Reading a Nanobody Interface Through Its Mutations

The target is an unannotated protein from an Actinomycetes bacterium, possibly a single domain of it.

Target sequence: MIERIRTQGALGASGYIMMKMNSLVDPEIIDELYAAATAGAKIDLIVRGICCLRPGVPGLSEGIRVRSIVGRFLEHSRIYKFGADPTSAEYLIGSADMMPRNLDRRVEAITPITDPRLCSRLEEILTIELDDDVLAWSLGADGDWSKVPTTRGVDTHATLGQRTRQRSLTS

Starting nanobody: EVQLVESGGGQVETGGSLRLSCQASGSILRLKIMAWFRQRPGKEREFVATILIDDGITTYGSSVKGRFTISRDNAKSTVYLQMNSLKPEDTAVYYCYALRGGRESWGQGTQVTVSS

The two are predicted to dock like this:
Amino acid sequence: MIERIRTQGALGASGYIMMKMNSLVDPEIIDELYAAATAGAKIDLIVRGICCLRPGVPGLSEGIRVRSIVGRFLEHSRIYKFGADPTSAEYLIGSADMMPRNLDRRVEAITPITDPRLCSRLEEILTIELDDDVLAWSLGADGDWSKVPTTRGVDTHATLGQRTRQRSLTS
Amino acid sequence: EVQLVESGGGQVETGGSLRLSCQASGSILRLKIMAWFRQRPGKEREFVATILIDDGITTYGSSVKGRFTISRDNAKSTVYLQMNSLKPEDTAVYYCYALRGGRESWGQGTQVTVSS
Repeated sequence: MIERIRTQGALGASGYIMMKMNSLVDPEIIDELYAAATAGAKIDLIVRGICCLRPGVPGLSEGIRVRSIVGRFLEHSRIYKFGADPTSAEYLIGSADMMPRNLDRRVEAITPITDPRLCSRLEEILTIELDDDVLAWSLGADGDWSKVPTTRGVDTHATLGQRTRQRSLTS
Repeated sequence: EVQLVESGGGQVETGGSLRLSCQASGSILRLKIMAWFRQRPGKEREFVATILIDDGITTYGSSVKGRFTISRDNAKSTVYLQMNSLKPEDTAVYYCYALRGGRESWGQGTQVTVSS
């Protein structure tokens, strides 16, 4: 995880990170995200629960945007993307349900996804969640959440459900 | 929590130079980011310069780019701000800033006054 964040930070303005997760509280991960953004990388975060990172702070996190989508979060919805170009970006999924829970630290299995069809599906999910203006809330530099204004009517829950049904009819 | 102590402020004529220092308690290698901010009279605090401790990568605010240089000396646990070609608009209280583990630390500030 951290090495991938540093790799995108080293690309400066060409670096891109997208993370969808339940909570962002790990100080080491947070510090690395700030460092990557300060180096010029653009970072989009979708965090359902607690987010200890402050986006939009001048000189620190101007390149970081944080959103929360109010709706269904499954353990298998942890998605990580490193790289701006969907044709060459690295996609990973995380699953806490497949990890031992008897350790004193939370451990997440992180699996790289290399199948182009699965990568395309992951990119679609991330795009819809970044475009959401019905369920989404945005985190400000002051730590306050505010509702994203609805202008296009993109609803993550309805859109993903609809596309899943369409695929079932054509497969 | 890290303690930060600024020094090197003072009065200087337009076109002059000053070097600010910020000494951190303990090693700066434990920090992730150090930075300088300033507060001009009647204005809100604004970003001046940032240095990433691991890589030495620097970023500058548009009003100071090309005139100010941030640097570090790890052995002395110190970050510097070299301010050249000073203008009256640079008159401000300059604050040192540090970040580690999501925690912000601020210095008490040092006054810089640039006379016309």

The target site combines helical residues (Arg6, Pro27, Glu28, Ile30, Asp31, Glu32, Tyr34, Ala35, Thr38, Ala39) with loop residues (Cys52, Arg54, Pro58, Gly59, Leu60). Numbering runs sequentially along each chain, without an antibody scheme. All structures and binding outcomes here are computed, and none has been tested experimentally.

Each trial mutates the template, the best nanobody so far, and is compared with it. The first template is the starting nanobody, which has no reliably modelled position on the target.

Trial 1. What does p.Gly102Gln/p.Glu104Phe do in CDR3? Result: the modelled interface deteriorates. A glycine gains a polar side chain and an acid becomes aromatic, but neither design docks reliably, so contacts cannot explain the decline.

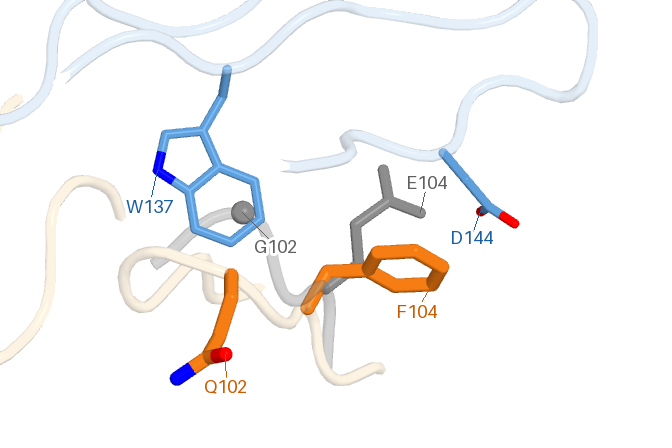
Overlay of p.Gly102Gln/p.Glu104Phe near target Trp137 and Asp144, with old side chains gray, new ones orange and target residues blue. Only one of the repeated predictions is pictured each time, with dashes for its possible hydrogen bonds; a bond that most other predictions lack is treated as absent in the text.

Trial 2. How does p.Gly101Asp/p.Glu104Tyr fare in the same loop? Result: predicted affinity decreases. Placement remains uncertain. Both pairs so far replace the binder's Glu104 with an aromatic residue, but neither isolates that change.

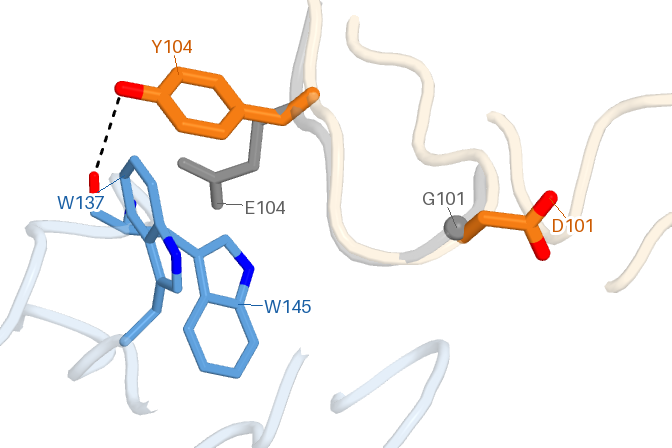
Overlay of p.Gly101Asp/p.Glu104Tyr near target Trp137 and Trp145.

Trial 3. What about p.Gly102Ile alone? Result: it is predicted to destabilize the complex. Isoleucine adds hydrophobic bulk and restricts the CDR3 backbone, but there is no dependable pose in which to judge either effect.

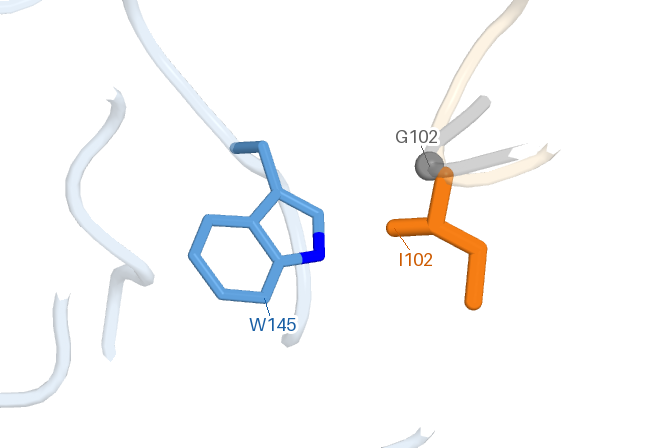
Overlay of p.Gly102Ile near target Trp145.

Trial 4. What follows from p.Asp54Ser/p.Gly101Arg, in CDR2 and CDR3? Result: predicted affinity is essentially unchanged. The more positively charged nanobody still finds no definite position, and the starting sequence remains the template.

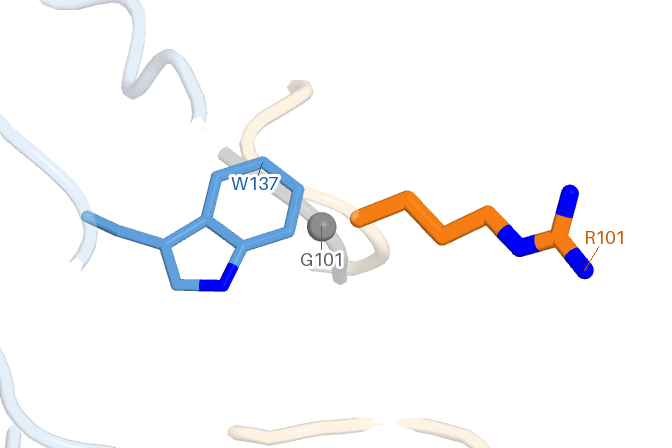
Overlay of p.Gly101Arg near target Trp137.

Trial 5. How does the CDR3 pair p.Arg100Lys/p.Gly101Asn compare? Result: the modelled interface improves, and a credible pose emerges. The binder's Asn101 rests against target Pro27 and forms a backbone hydrogen bond with Asp31, which Lys100 only grazes. These contacts plausibly anchor the loop, though the credit cannot be divided between the mutations. Both enter the template.

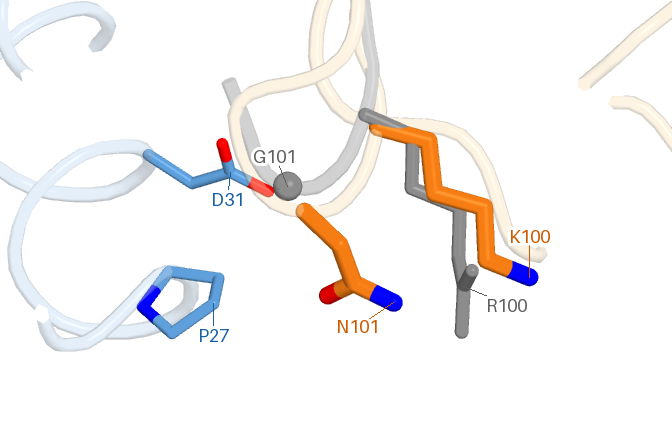
Close-up of p.Arg100Lys/p.Gly101Asn with target Pro27 and Asp31.

Trial 6. What is the effect of p.Lys32Arg in CDR1? Result: predicted affinity increases. Like the lysine, arginine lies against target Asp31, Glu32 and Ala35, forms a salt bridge with Glu32 and sits near the similarly charged Arg6. Unchanged contacts leave the gain unexplained, though the broad guanidinium group may suit this acidic patch better. Arg32 is carried forward.

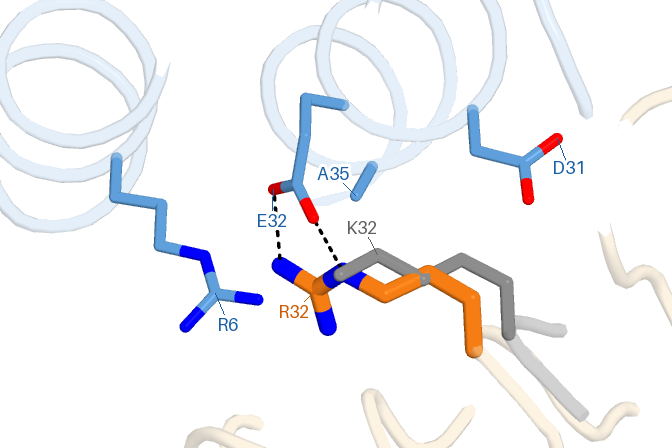
Close-up of p.Lys32Arg with target Arg6, Asp31, Glu32 and Ala35.

Trial 7. What happens with p.Thr50Gln in CDR2? Result: the modelled interface deteriorates sharply. The threonine just brushes target Thr38. Glutamine instead contacts the target's Ile50 and hydrogen-bonds to its backbone, with the nanobody docked differently. The longer side chain may not fit the earlier arrangement, so its new bond is no simple addition.

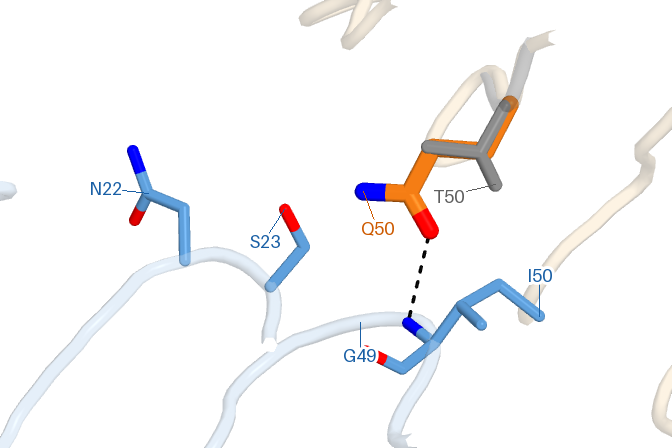
Overlay of p.Thr50Gln with target Asn22, Ser23, Gly49 and Ile50.

Trial 8. How does p.Thr59Phe/p.Asn101Ser, spanning CDR2 and CDR3, perform? Result: predicted affinity decreases greatly, and the pose becomes unreliable. In the template, Thr59 hydrogen-bonds to the backbone of target Thr38, while Asn101 engages Pro27 and Asp31. Phenylalanine lacks a hydroxyl and serine offers less contact surface, so either could be responsible.

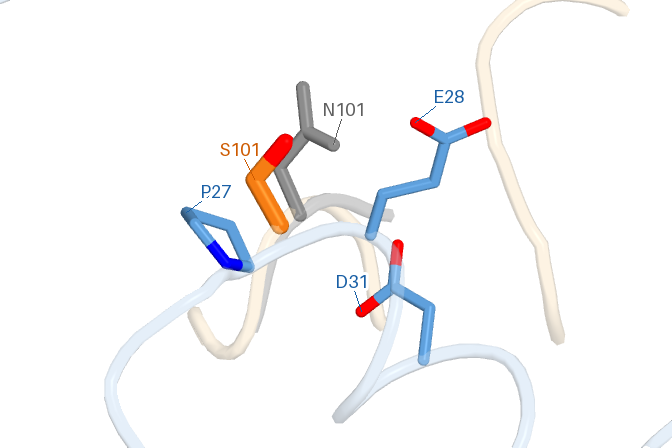
Close-up of p.Asn101Ser with target Pro27, Glu28 and Asp31.

Trial 9. What does p.Leu99His do in CDR3? Result: it is predicted to destabilize the complex. Leucine nestles against target Asp31 and Tyr34. Histidine keeps the Tyr34 contact and hydrogen-bonds to Asp31, but that bond may not repay the cost of burying a polar ring.

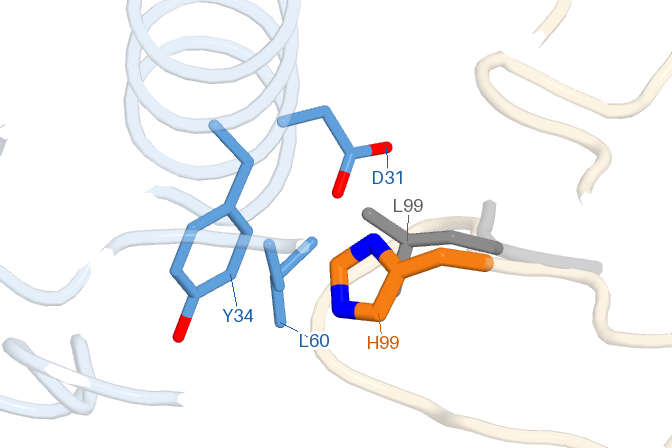
Close-up of p.Leu99His with target Asp31, Tyr34 and Leu60.

Trial 10. How does the model respond to p.Leu52Asp in CDR2? Result: predicted affinity decreases steeply. Leucine covers target Ala35, whereas the aspartate variant cannot be placed with confidence. An alanine methyl offers a carboxylate nothing in exchange for lost water, which probably contributes.

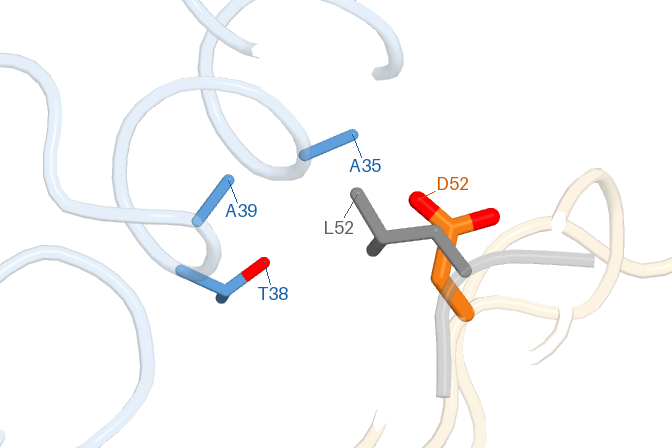
Close-up of p.Leu52Asp with target Ala35, Thr38 and Ala39.

Trial 11. What comes of p.Ile33Leu/p.Thr59Ala, in CDR1 and CDR2? Result: the modelled interface deteriorates severely, leaving no trustworthy pose. The template's Ile33 sits against target Tyr34 and Ala35, and leucine branches differently. Alanine removes the hydroxyl available to bond with the backbone of target Thr38. Either change, or both, may matter.

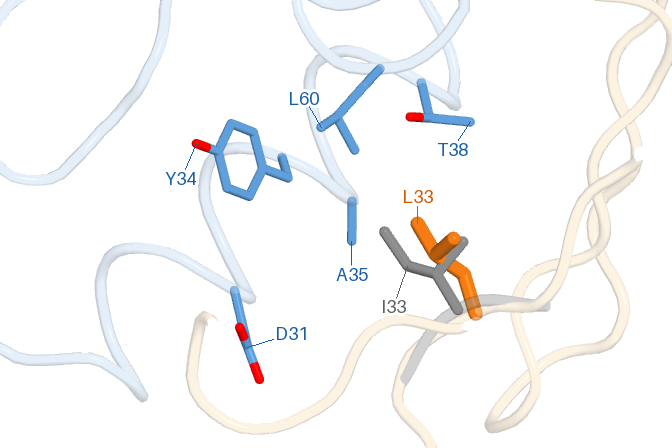
Close-up of p.Ile33Leu with target Asp31, Tyr34, Ala35, Thr38 and Leu60.

Trial 12. Where does p.Leu99Val leave the design? Result: predicted affinity decreases. Valine still meets target Tyr34 but trades the Asp31 contact for one with Leu60. Since both polar histidine and shorter, nonpolar valine fall behind, leucine's shape appears to count alongside its hydrophobicity.

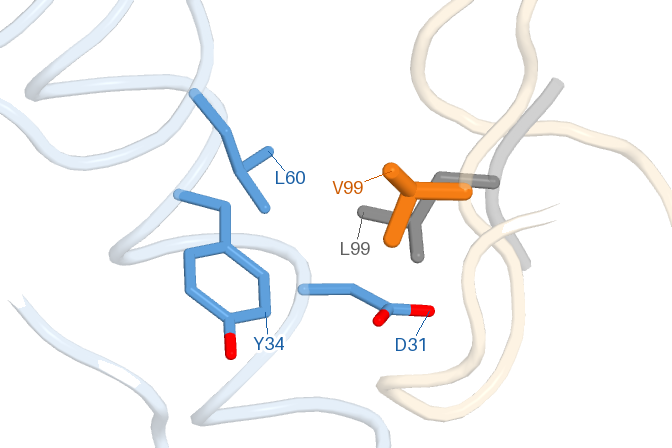
Close-up of p.Leu99Val with target Asp31, Tyr34 and Leu60.

Trial 13. And p.Leu52Val, the same exchange in CDR2? Result: it is predicted to destabilize the complex strongly. Leucine's close fit against target Ala35 gives way to glancing contacts with Ala35 and Thr38. The binder's Asp54 also loses an unfavorable approach to target Glu32, evidently without compensating. Position 52 seems to need reach as well as nonpolar character.

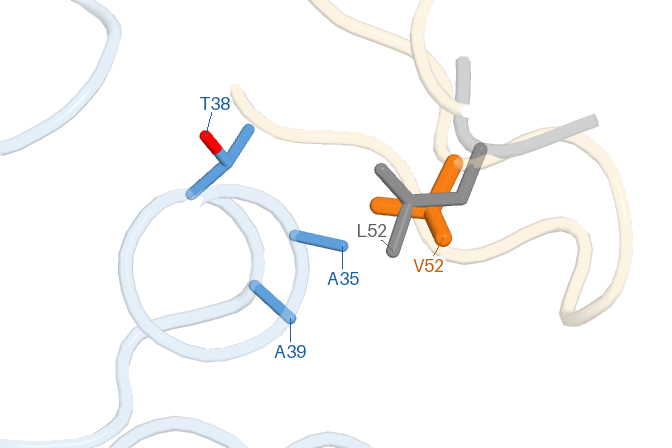
Close-up of p.Leu52Val with target Ala35, Thr38 and Ala39.

Trial 14. What is the effect of p.Arg32Phe/p.Leu99Phe, in CDR1 and CDR3? Result: the modelled interface deteriorates drastically, and docking becomes uncertain. One phenylalanine removes the charge that pairs with target Glu32. The other puts a rigid ring where leucine meets Asp31 and Tyr34. Their effects cannot be separated here.

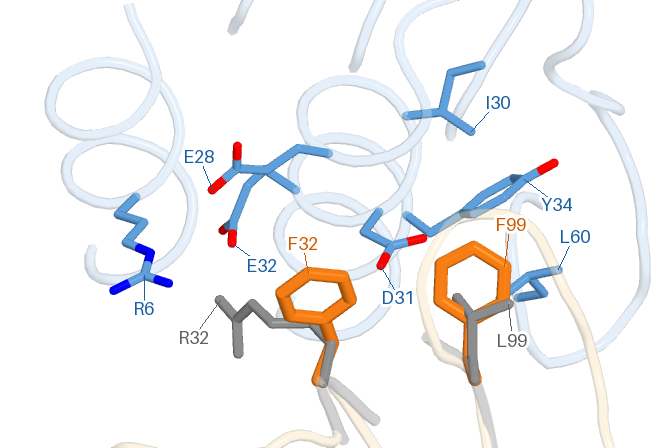
Overlay of p.Arg32Phe/p.Leu99Phe with target Arg6, Asp31, Glu32 and Tyr34.

Trial 15. How does p.Ile33Glu fare in CDR1? Result: a large decrease in predicted affinity follows, with no dependable pose. Isoleucine presents hydrocarbon to target Tyr34 and Ala35. Glutamate brings a negative charge to that largely nonpolar patch on an already acidic helix, a likely mismatch.

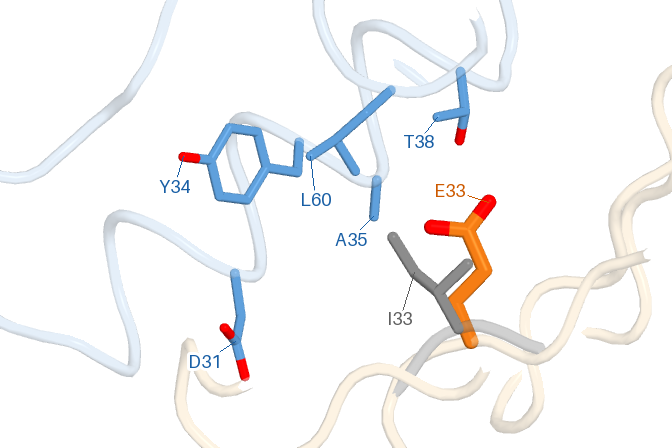
Overlay of p.Ile33Glu with target Asp31, Tyr34, Ala35, Thr38 and Leu60.

Trial 16. What does p.Arg32Asn do by itself? Result: it is predicted to destabilize the complex severely, and the nanobody no longer settles in place. Short, neutral asparagine cannot reproduce the salt bridge to target Glu32 and probably covers less of Asp31 and Ala35. Removing a positive charge near target Arg6 apparently does not make up for this.

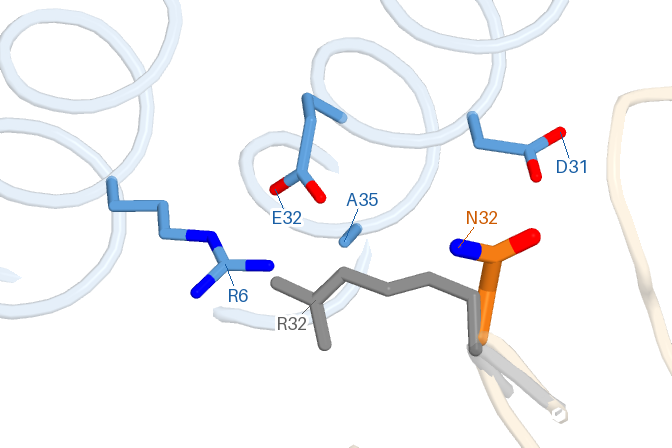
Overlay of p.Arg32Asn with target Arg6, Asp31, Glu32 and Ala35.

Trial 17. What does p.Gly102Ile do on the current template? Result: the modelled interface improves greatly. Isoleucine preserves glycine's backbone hydrogen bond with target Asp31 and adds nonpolar contacts with Pro27 and Ile30. In CDR2, Ile57 also comes to rest on target Ala39. The same mutation lowers predicted affinity in trial 3, suggesting that it helps only once the intervening mutations have positioned the loop. Ile102 joins the template.

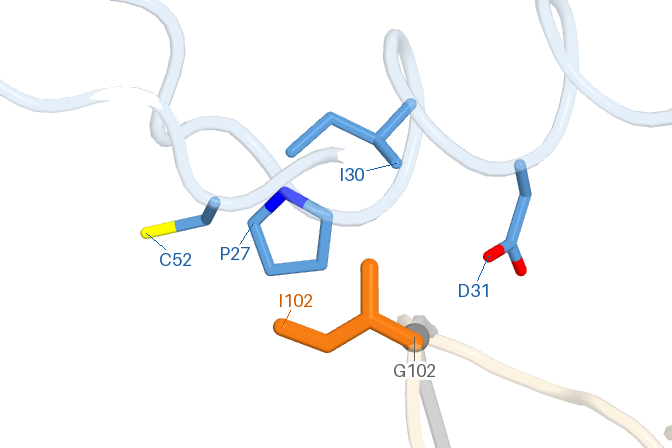
Close-up of p.Gly102Ile with target Pro27, Ile30, Asp31 and Cys52.

Trial 18. How does p.Arg32Gln compare? Result: predicted affinity decreases sharply, and the pose is no longer reliable. The template's arginine lies along target Asp31 and Glu32, forming a salt bridge with the latter. Glutamine is longer than asparagine but equally neutral. Lysine and arginine both support a defined pose, so positive charge is probably what the neutral replacements lack.

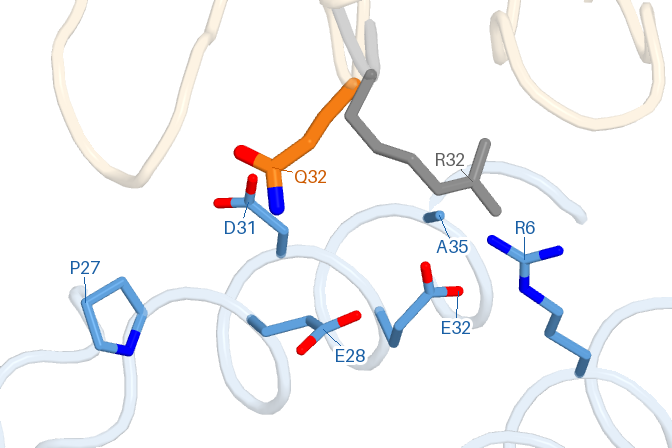
Overlay of p.Arg32Gln with target Arg6, Asp31, Glu32 and Ala35.

The best design overall is that of trial 17, carrying p.Lys32Arg/p.Arg100Lys/p.Gly101Asn/p.Gly102Ile. Its interface is confidently modelled, and its predicted affinity is far above that of the starting nanobody.

Final nanobody: EVQLVESGGGQVETGGSLRLSCQASGSILRLRIMAWFRQRPGKEREFVATILIDDGITTYGSSVKGRFTISRDNAKSTVYLQMNSLKPEDTAVYYCYALKNIRESWGQGTQVTVSS

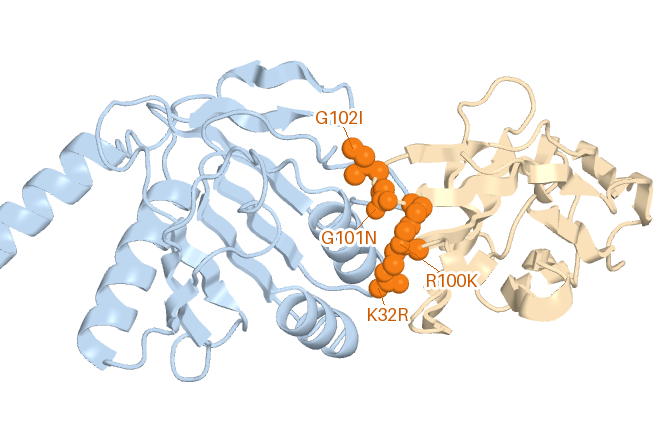
The whole final complex, with the target pale blue, the binder pale orange and side chains that differ from the start as orange spheres.

What does this target want from a binder? The predictions favor a positive side chain at binder position 32, preferably arginine, facing target Asp31 and Glu32. They favor well-fitted aliphatic residues along the same helix: Ile33 and Leu99 against target Tyr34, Leu52 against Ala35, and Ile102 against Pro27 and Ile30. Binder residues 101 and 102 both make backbone hydrogen bonds with target Asp31, and Asn101 is favored in combination with Lys100.

In CDR2, the model favors small hydroxyl-bearing residues, with Thr50 bonding to the backbone of target Gly59 and Thr59 to that of Thr38, although Thr59 is never mutated alone. Further modelled contacts, not tested singly, include salt bridges from binder Asp54 to target Arg6 and from binder Glu104 to target Arg54. The binder's Ile57 and framework Phe47 lie against target Ala39 and Gly59, respectively.

The predictions argue against neutralizing binder position 32, placing acids at 33 or 52, shortening the leucines at 52 or 99, and introducing histidine at 99 or glutamine at 50. They favor hydrophobic bulk at 102 only in a nanobody that already has a defined position on the target.